The target is a peptidase inhibitor family I36 protein from Streptomyces zaomyceticus, possibly a single domain of it, and the binder is a nanobody. The structures here are all computed, and the effect of each swap comes from comparing how predicted interfaces rate, with nothing measured.

Target sequence: MPWPPLAALAALTAAGLGLSTFLNGPDEPPASTAAGYERCAPRFVCFFSGSGGRGEMCAWEHDDAVWSEGDRACDWARKAAPRSVFDNGGADPKGFVHVAHFAANDFEDALGCVPRGARRDLALARPITSHIWATDC

Starting nanobody: EVQLVESGGGLVQTGDSLRLSCAASGSTSGIKSWAWFRQAPGKQRELVARVFTLGFTIYADFAKVRFTISRDTAKQTVYLQMSSLRPEDTAVYYCAVRKGGRTYWGQGTQVTVSS

Modelled complex:
């Protein structure tokens, strides 16, 4: 019985491994290898596509009325509901240190409020399209 | 089925303070939020501040420093404390509540800030 050439199988295996390694290795961001929530810099609120601060991250220092637009667009949130949040916000004399988040643009359809310093899994994976710094959580 | 009555508007000078009040009556159970909006001549109505029954409060950018919304749940009343008033704060101020997927509006109270 004729036998398939071993060289063809080995070449495909070697080329596949080498190509994937080269494409991913040098461009891997250092922040993706850090601890989950520690990627969220001081003075920011960060939303994550995975639980426990894992997955893709979007981060804001300010309010955002429309997550899908502007210089700080959160591209992955168009397709996946955020699964966790960290309010790493700084002090504010007027108390705007908590983060309210909403299912609709322009701070409509309130979902919840994240206190300063809190790290939370979001129990219901609802789409979020806006957030604002708030008082009194 | 919810009626809102605003009060406390008037003519004031630049730098003055003013407190607006809004009393709710009728079927007030199930209110999800209390808000103040304003509408200046020739402009669209805009949010000033909103307090949610969940407990948190949000403000428009122009209001974050100079305005404070508060509630007296026993009186079914929401207040807007305005300080350091400027001529650009001149508007009709409206109270609003959100209940049952609907927004109920008051008739409005005029605030005029002169130079």
């Amino acid at each position: 019985m004729p036998w398939p050439p071993l060289a063809a199988l080995a070449a495909l295996t070697a080329a596949g491994l080498g190509l994937s390694t080269f494409l991913n290795g040098p461009d891997e961001p250092p922040a993706s290898t850090a601890a989950g929530y520690e990627r969220c810099a001081p003075r920011f609120v960060c939303f994550f596509s995975g639980s426990g601060g894992r997955g893709e991250m979007c981060a804001w220092e300010h309010d955002d009325a429309v997550w899908s637009e502007g210089d700080r667009a959160c591209d992955w949130a168009r397709k996946a509901a955020p699964r966790s949040v960290f309010d790493n916000g700084g002090a504010d004399p007027k108390g705007f240190v908590h983060v309210a988040h909403f299912a609709a643009n322009d701070f409509e359809d309130a979902l919840g409020c994240v206190p300063r310093g809190a790290r939370r899994d979001l129990a219901l994976a609802r789409p979020i399209t806006s957030h604002i710094w708030a008082t009194d959580c | 089925e919810v009626q809102l009555v605003e009060s406390g508007g008037g003519l004031v000078q630049t730098g003055d303070s003013l407190r607006l009040s809004c009393a709710a009556s009728g079927s007030t159970s199930g209110i999800k939020s209390w808000a103040w909006f304003r509408q200046a001549p020739g402009k669209q109505r805009e949010l000033v501040a909103r307090v949610f029954t969940l407990g948190f409060t949000i403000y428009a950018d122009f209001a974050k420093v100079r305005f404070t919304i508060s509630r007296d749940t026993a009186k079914q009343t929401v207040y807007l404390q305005m300080s350091s008033l400027r001529p650009e704060d001149t508007a009709v101020y409206y109270c609003a509540v959100r209940k049952g997927g609907r927004t109920y509006w008051g008739q409005g109270t005029q605030v005029t800030v002169s130079s």

Residues are numbered sequentially along each chain, without an antibody numbering scheme. The starting design sits on the target mainly through CDR2. Its Phe52 rests on the target's Phe102 and Ala110, its Phe56 on Ala100, Phe102 and Cys113, its Ile58 on Ile132, and its Tyr59 on Phe96. Backbone hydrogen bonds join the binder's Phe56 and Thr57 to the target's Asp136 and Thr135, respectively. From the framework, Lys64 lies against the target's Phe96 and forms a salt bridge with its Asp63, which also has the binder's like-charged Asp61 nearby. This design is the first baseline, and a swap is carried forward only when it improves on the baseline of its round.

The first round tries Phe56Trp in CDR2, where the phenyl ring covers the target's Ala100, Phe102 and Cys113. The swap is predicted to be very harmful. The variant has no reliable placement on the target, so there are no new contacts to interpret. Tryptophan keeps the aromatic character but adds a second ring, and that bulk is probably more than the site can take. Phe56 stays.

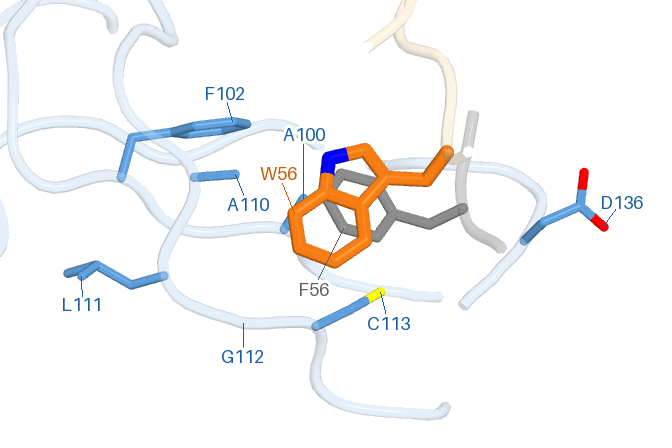
Phe56Trp near the target's Ala100, Phe102 and Cys113, with the old side chain in gray, the new one in orange and target residues in blue. Dashes in these pictures mark polar contacts in a single prediction; the discussion ignores those that don't recur across predictions.

Round two makes Arg50Lys, also in CDR2, where the arginine only grazes the target's Glu108. The prediction is that this is helpful. Lys50 forms a salt bridge with Glu108, and the binder's Arg98 in CDR3 gains one with the target's Asp109. Both side chains at position 50 are positive, so the likely difference is geometry: the shorter, slimmer lysine seems to place its charge where the carboxylate can use it. The design with Lys50 becomes the baseline.

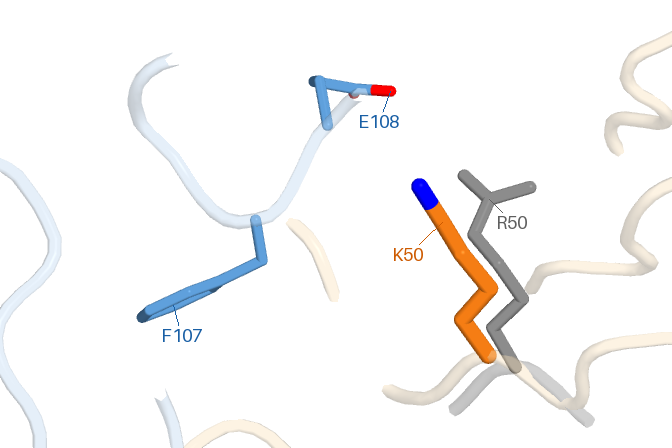
Arg50Lys beside the target's Phe107 and Glu108.

In round three the swap is Phe56Leu. On this baseline the binder's Phe56 touches the target's Ala100, Phe102, Ala110 and Cys113. The change is predicted to be harmless, rating about level with the baseline. Leucine holds on to Ala100 and Phe102 but lets go of Ala110 and Cys113. Elsewhere, the binder's Val65 comes to rest on the target's Lys94, while its Thr57 loses the backbone hydrogen bond to Thr135. A branched aliphatic side chain apparently does the essential work of the ring. With no gain, the swap is not kept.

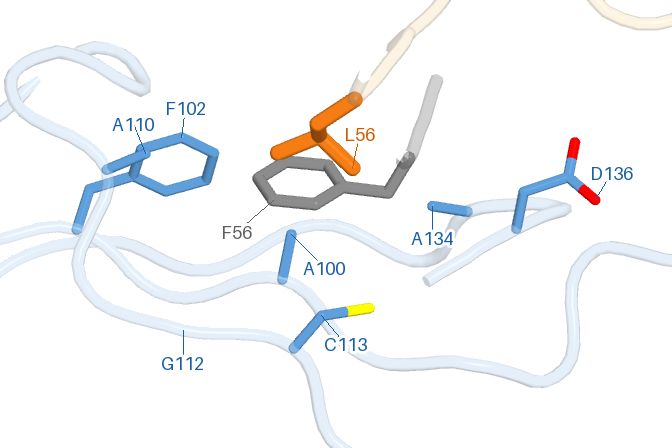
Phe56Leu among the target's Ala100, Phe102, Ala110 and Cys113.

Round four tests Lys50Met, replacing the CDR2 lysine that pairs with the target's Glu108. A large harmful effect is predicted, and the variant cannot be placed on the target with confidence. Methionine is unbranched and close to lysine in length, but it has no charge. That suggests the value of Lys50 lies in its ammonium group, and that a hydrocarbon-like chain is no substitute next to this glutamate. The lysine remains.

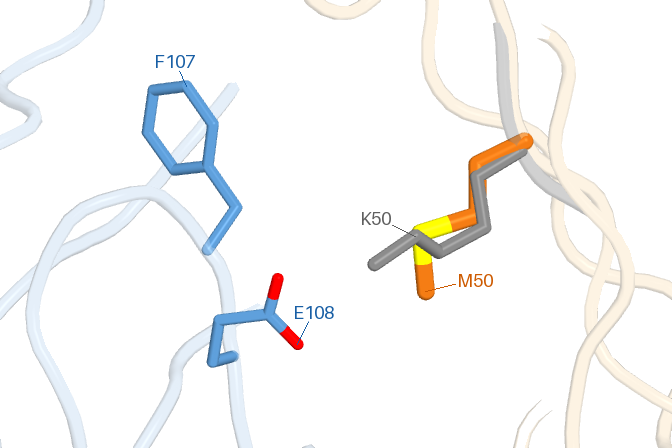
Lys50Met, with the variant laid onto the earlier design's pose, near the target's Phe107 and Glu108.

Round five brings Ile58Gly, at a CDR2 position that now nestles against the target's Phe107 and Ile132. This is predicted to be severely harmful, and no dependable binding pose emerges. Glycine removes the whole side chain, which would leave a gap between hydrophobic target residues, and it also makes the backbone more flexible. Either effect could contribute, and the baseline is unchanged.

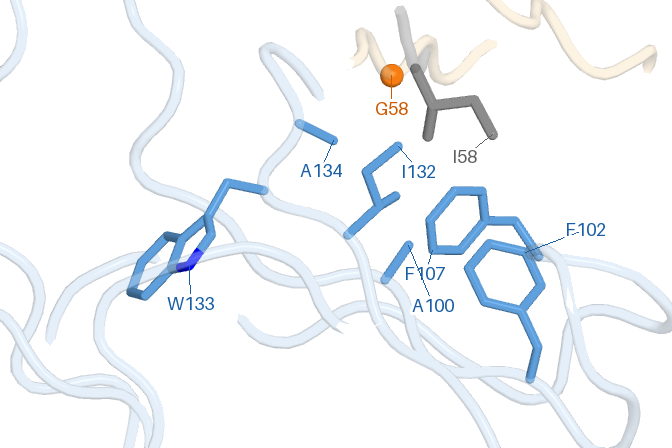
Ile58Gly with the target's Phe102, Phe107 and Ile132 around it.

Round six moves to CDR3 with Arg98Tyr, where the arginine makes a salt bridge with the target's Asp109. The swap comes out as harmful in the prediction. The complex still forms in the model, but Tyr98 finds no consistent contact with the target. The likely cost is the loss of a positive charge facing an acidic loop, with nothing gained from the ring in return. Arg98 is retained.

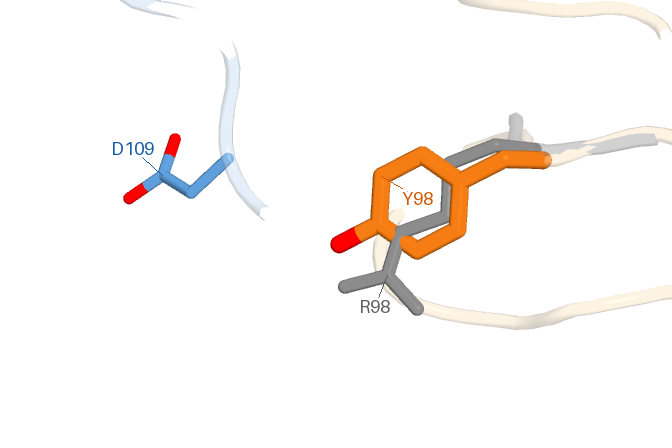
Arg98Tyr and the target's Asp109.

Round seven tries Ile58Phe, again replacing the binder's isoleucine that lies on the target's Phe107 and Ile132. The predicted effect is strongly harmful, with no trustworthy pose for the variant. Phenylalanine is hydrophobic too, but it is larger, flat and unbranched at the beta carbon. Taken with the glycine result, this points to a space that needs filling and is particular about the size and shape of what fills it. Ile58 stays in place.

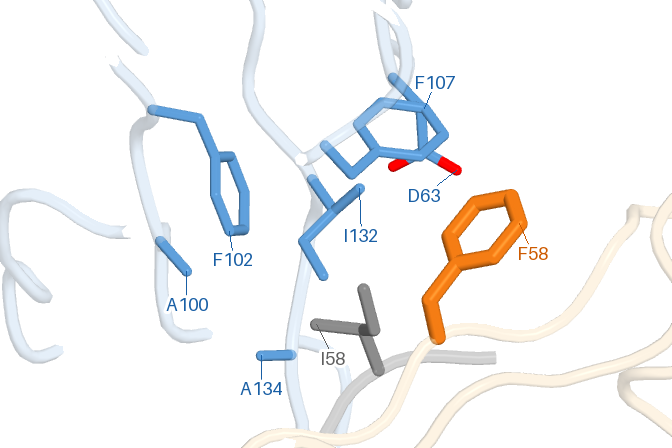
Ile58Phe near the target's Phe102, Phe107 and Ile132.

The swap in round eight is Tyr59Phe, on the CDR2 ring that leans against the target's Phe96. It is predicted to be harmful. Phe59 still lies against Phe96, so the contacts do not explain the drop. Only the hydroxyl has gone, and it may matter for solvation or for the binder's local structure, though that is conjecture. The baseline keeps its tyrosine.

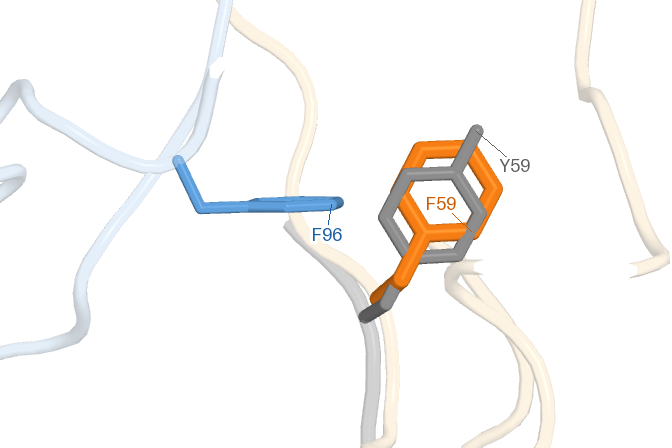
Tyr59Phe next to the target's Phe96.

Round nine tests Phe56Tyr, at the binder's ring that spans the target's Ala100, Phe102, Ala110 and Cys113. The prediction marks it as very harmful, and the variant settles into no convincing position. The added hydroxyl makes the ring longer and gives it a polar tip. As with tryptophan, the site probably lacks the room, and it may offer the polar group no partner. The swap is dropped.

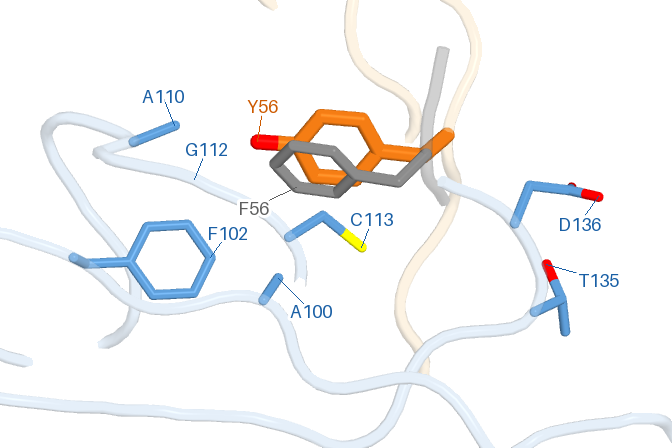
Phe56Tyr with the target's Ala100, Phe102, Ala110 and Cys113.

Round ten puts Phe56Asn at the same spot, replacing the ring over the target's Ala100, Phe102, Ala110 and Cys113. This is predicted to be highly harmful, and the placement of the binder is again uncertain. Asparagine is close to leucine in size and branching, and leucine was tolerated, so polarity is the likelier problem. An amide pressed onto this nonpolar surface would give up hydrogen bonds to water for little return. The baseline stands.

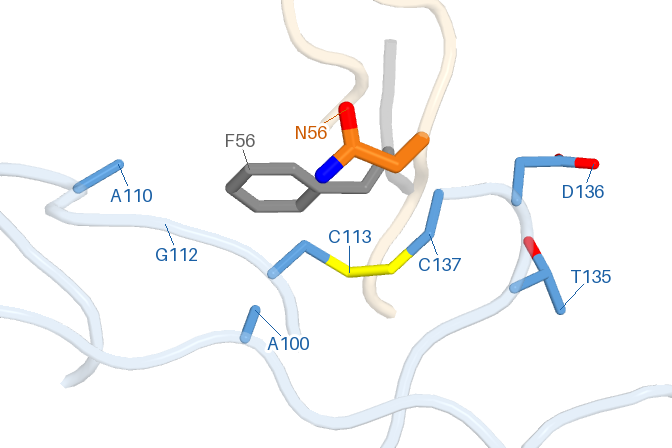
Phe56Asn, with the variant laid onto the earlier design's pose, near the target's Ala100, Ala110 and Cys113.

In round eleven the swap is Phe56Met, with the binder's ring still in contact with the target's Ala100, Phe102, Ala110 and Cys113. The predicted result is harmful, though less so than for asparagine. Met56 reaches Ala100 and Cys113 but misses Phe102 and Ala110. The binder's Leu47 picks up the target's Phe107, and its Thr57 trades the backbone-to-backbone bond with Thr135 for a different hydrogen bond to that residue. Leucine kept Phe102 and held level, which suggests that this contact matters more than the one with Cys113, and that a flexible nonpolar chain is not enough. Methionine is not carried forward.

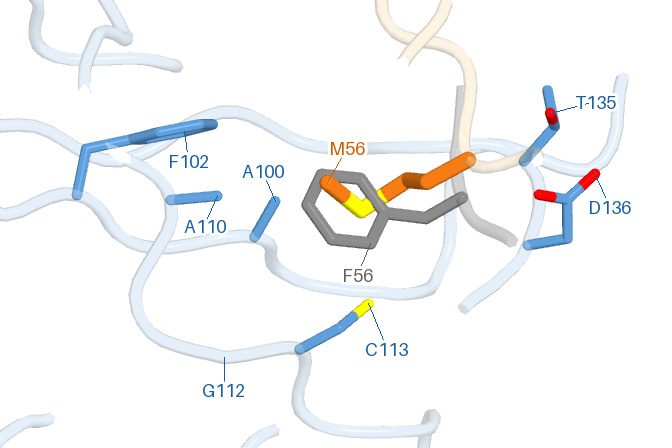
Phe56Met among the target's Ala100, Phe102, Ala110 and Cys113.

Round twelve makes Thr103Tyr in CDR3, where the threonine has no lasting contact with the target. The swap is predicted to be helpful. Tyr103 lies against the target's Glu108 and forms a hydrogen bond to it. The longer side chain probably bridges a gap that threonine could not, offering both a flat surface and a hydrogen bond donor to the glutamate that the binder's Lys50 already engages. This design, with Lys50 and Tyr103, is the new baseline.

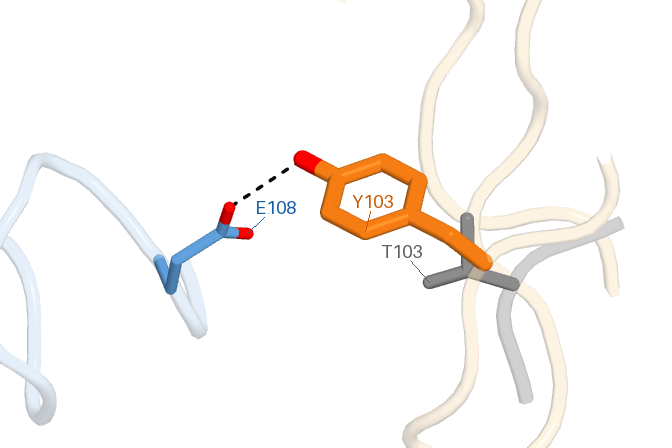
Thr103Tyr beside the target's Glu108.

Round thirteen tries Phe52Met, at the CDR2 ring that sits on the target's Phe102 and Ala110. Here the predicted effect is harmful by a wide margin. Met52 still touches Phe102 but no longer reaches Ala110. A broad, rigid ring can cover both and meet Phe102 as an aromatic partner, which a thin, mobile chain presumably cannot match. Phe52 is kept.

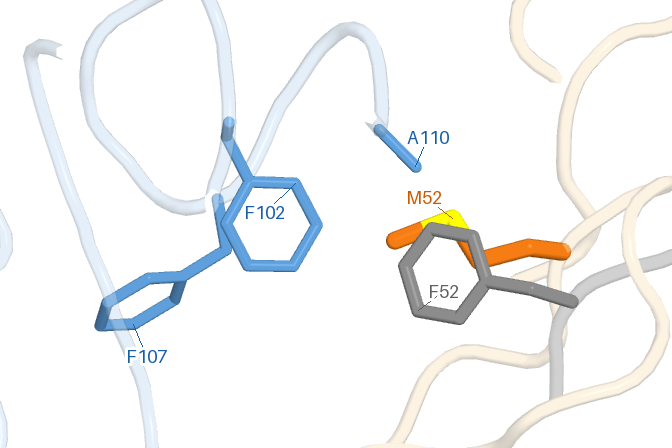
Phe52Met near the target's Phe102, Phe107 and Ala110.

Round fourteen repeats Phe56Tyr on the baseline that carries Tyr103, where the binder's Phe56 still touches the target's Ala100, Phe102, Ala110 and Cys113. It is once more predicted to be very harmful. This time there is a pose to inspect: Tyr56 contacts Ala100 and Cys113 but has left Phe102 and Ala110, while the binder's Thr57 gains a hydrogen bond to the target's Thr135. The pattern resembles that of methionine, and it suggests that accommodating the hydroxyl shifts the ring off Phe102. The baseline does not change.

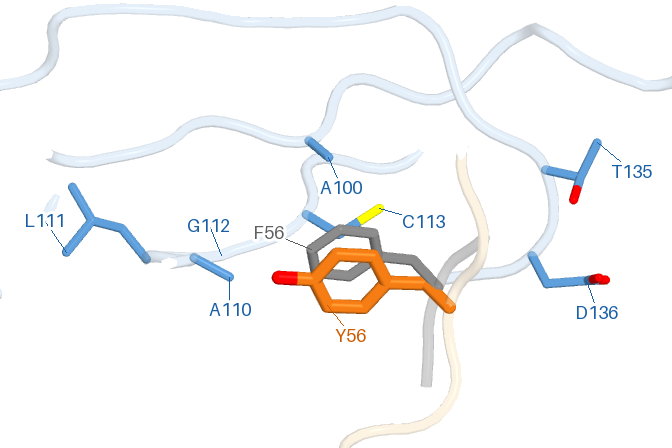
Phe56Tyr with the target's Ala100, Ala110 and Cys113.

Round fifteen repeats Phe56Leu on that same baseline, replacing the ring that touches the target's Ala100, Phe102, Ala110 and Cys113. The swap is predicted to be helpful. As before, Leu56 rests on Ala100 and Phe102, and the binder's Thr57 loses its backbone bond to Thr135. Now, however, the binder's Ile58 also reaches the target's Phe102, and its Arg98 leaves the salt bridge with Asp109 to lie against Glu108. The smaller side chain may let the binder settle more snugly around these residues. Tyr103 is the only sequence difference from round three, so the benefit of leucine appears to depend on it, and a neutral swap can be worth retesting after the interface changes. Leu56 is carried forward.

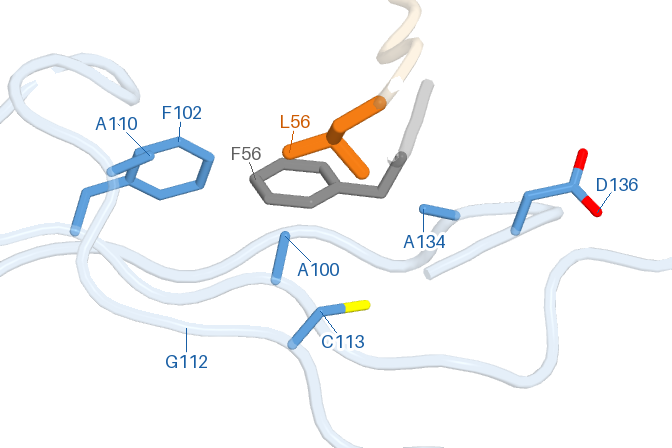
Phe56Leu beside the target's Ala100, Phe102, Ala110 and Cys113.

The best design overall combines Arg50Lys, Thr103Tyr and Phe56Leu. It is predicted to be far better than the start, and its modelled interface is a confident one.

Final nanobody: EVQLVESGGGLVQTGDSLRLSCAASGSTSGIKSWAWFRQAPGKQRELVAKVFTLGLTIYADFAKVRFTISRDTAKQTVYLQMSSLRPEDTAVYYCAVRKGGRYYWGQGTQVTVSS

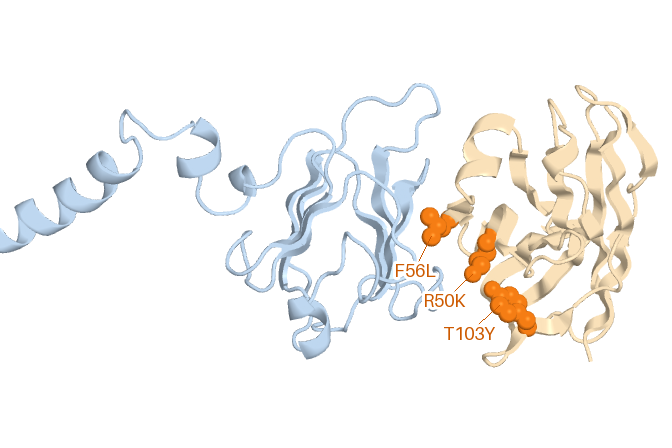
The whole final complex, with the target in pale blue, the binder in pale orange and the side chains that differ from the start as orange spheres.

The predictions favor a binder that fits closely around the target's Phe102, on the hydrophobic surface it shares with Ala100, Phe107, Ala110 and Ile132. In CDR2, that means a phenyl ring at position 52, isoleucine at 58, and a compact nonpolar side chain at 56 that keeps hold of both Ala100 and Phe102. Leucine does this best once Tyr103 is present, and phenylalanine also serves. Tyrosine is preferred at the binder's position 59, against the target's Phe96. The binder's Lys64 also meets Phe96 and pairs with Asp63, but neither it nor the nearby Asp61 was varied.

The predictions also favor positive charge and hydrogen bond donors around the target's Glu108. In the final model, the binder's Lys50 and Arg98 both form salt bridges with it, Lys50 also bonds to the backbone of the target's Phe107, and Tyr103 adds packing and a hydrogen bond to the glutamate. The changes they disfavor are removing the charge at binder position 50 or 98, emptying or enlarging 58, removing the hydroxyl at 59, putting methionine at 52 or 56, and making 56 polar or larger than phenylalanine.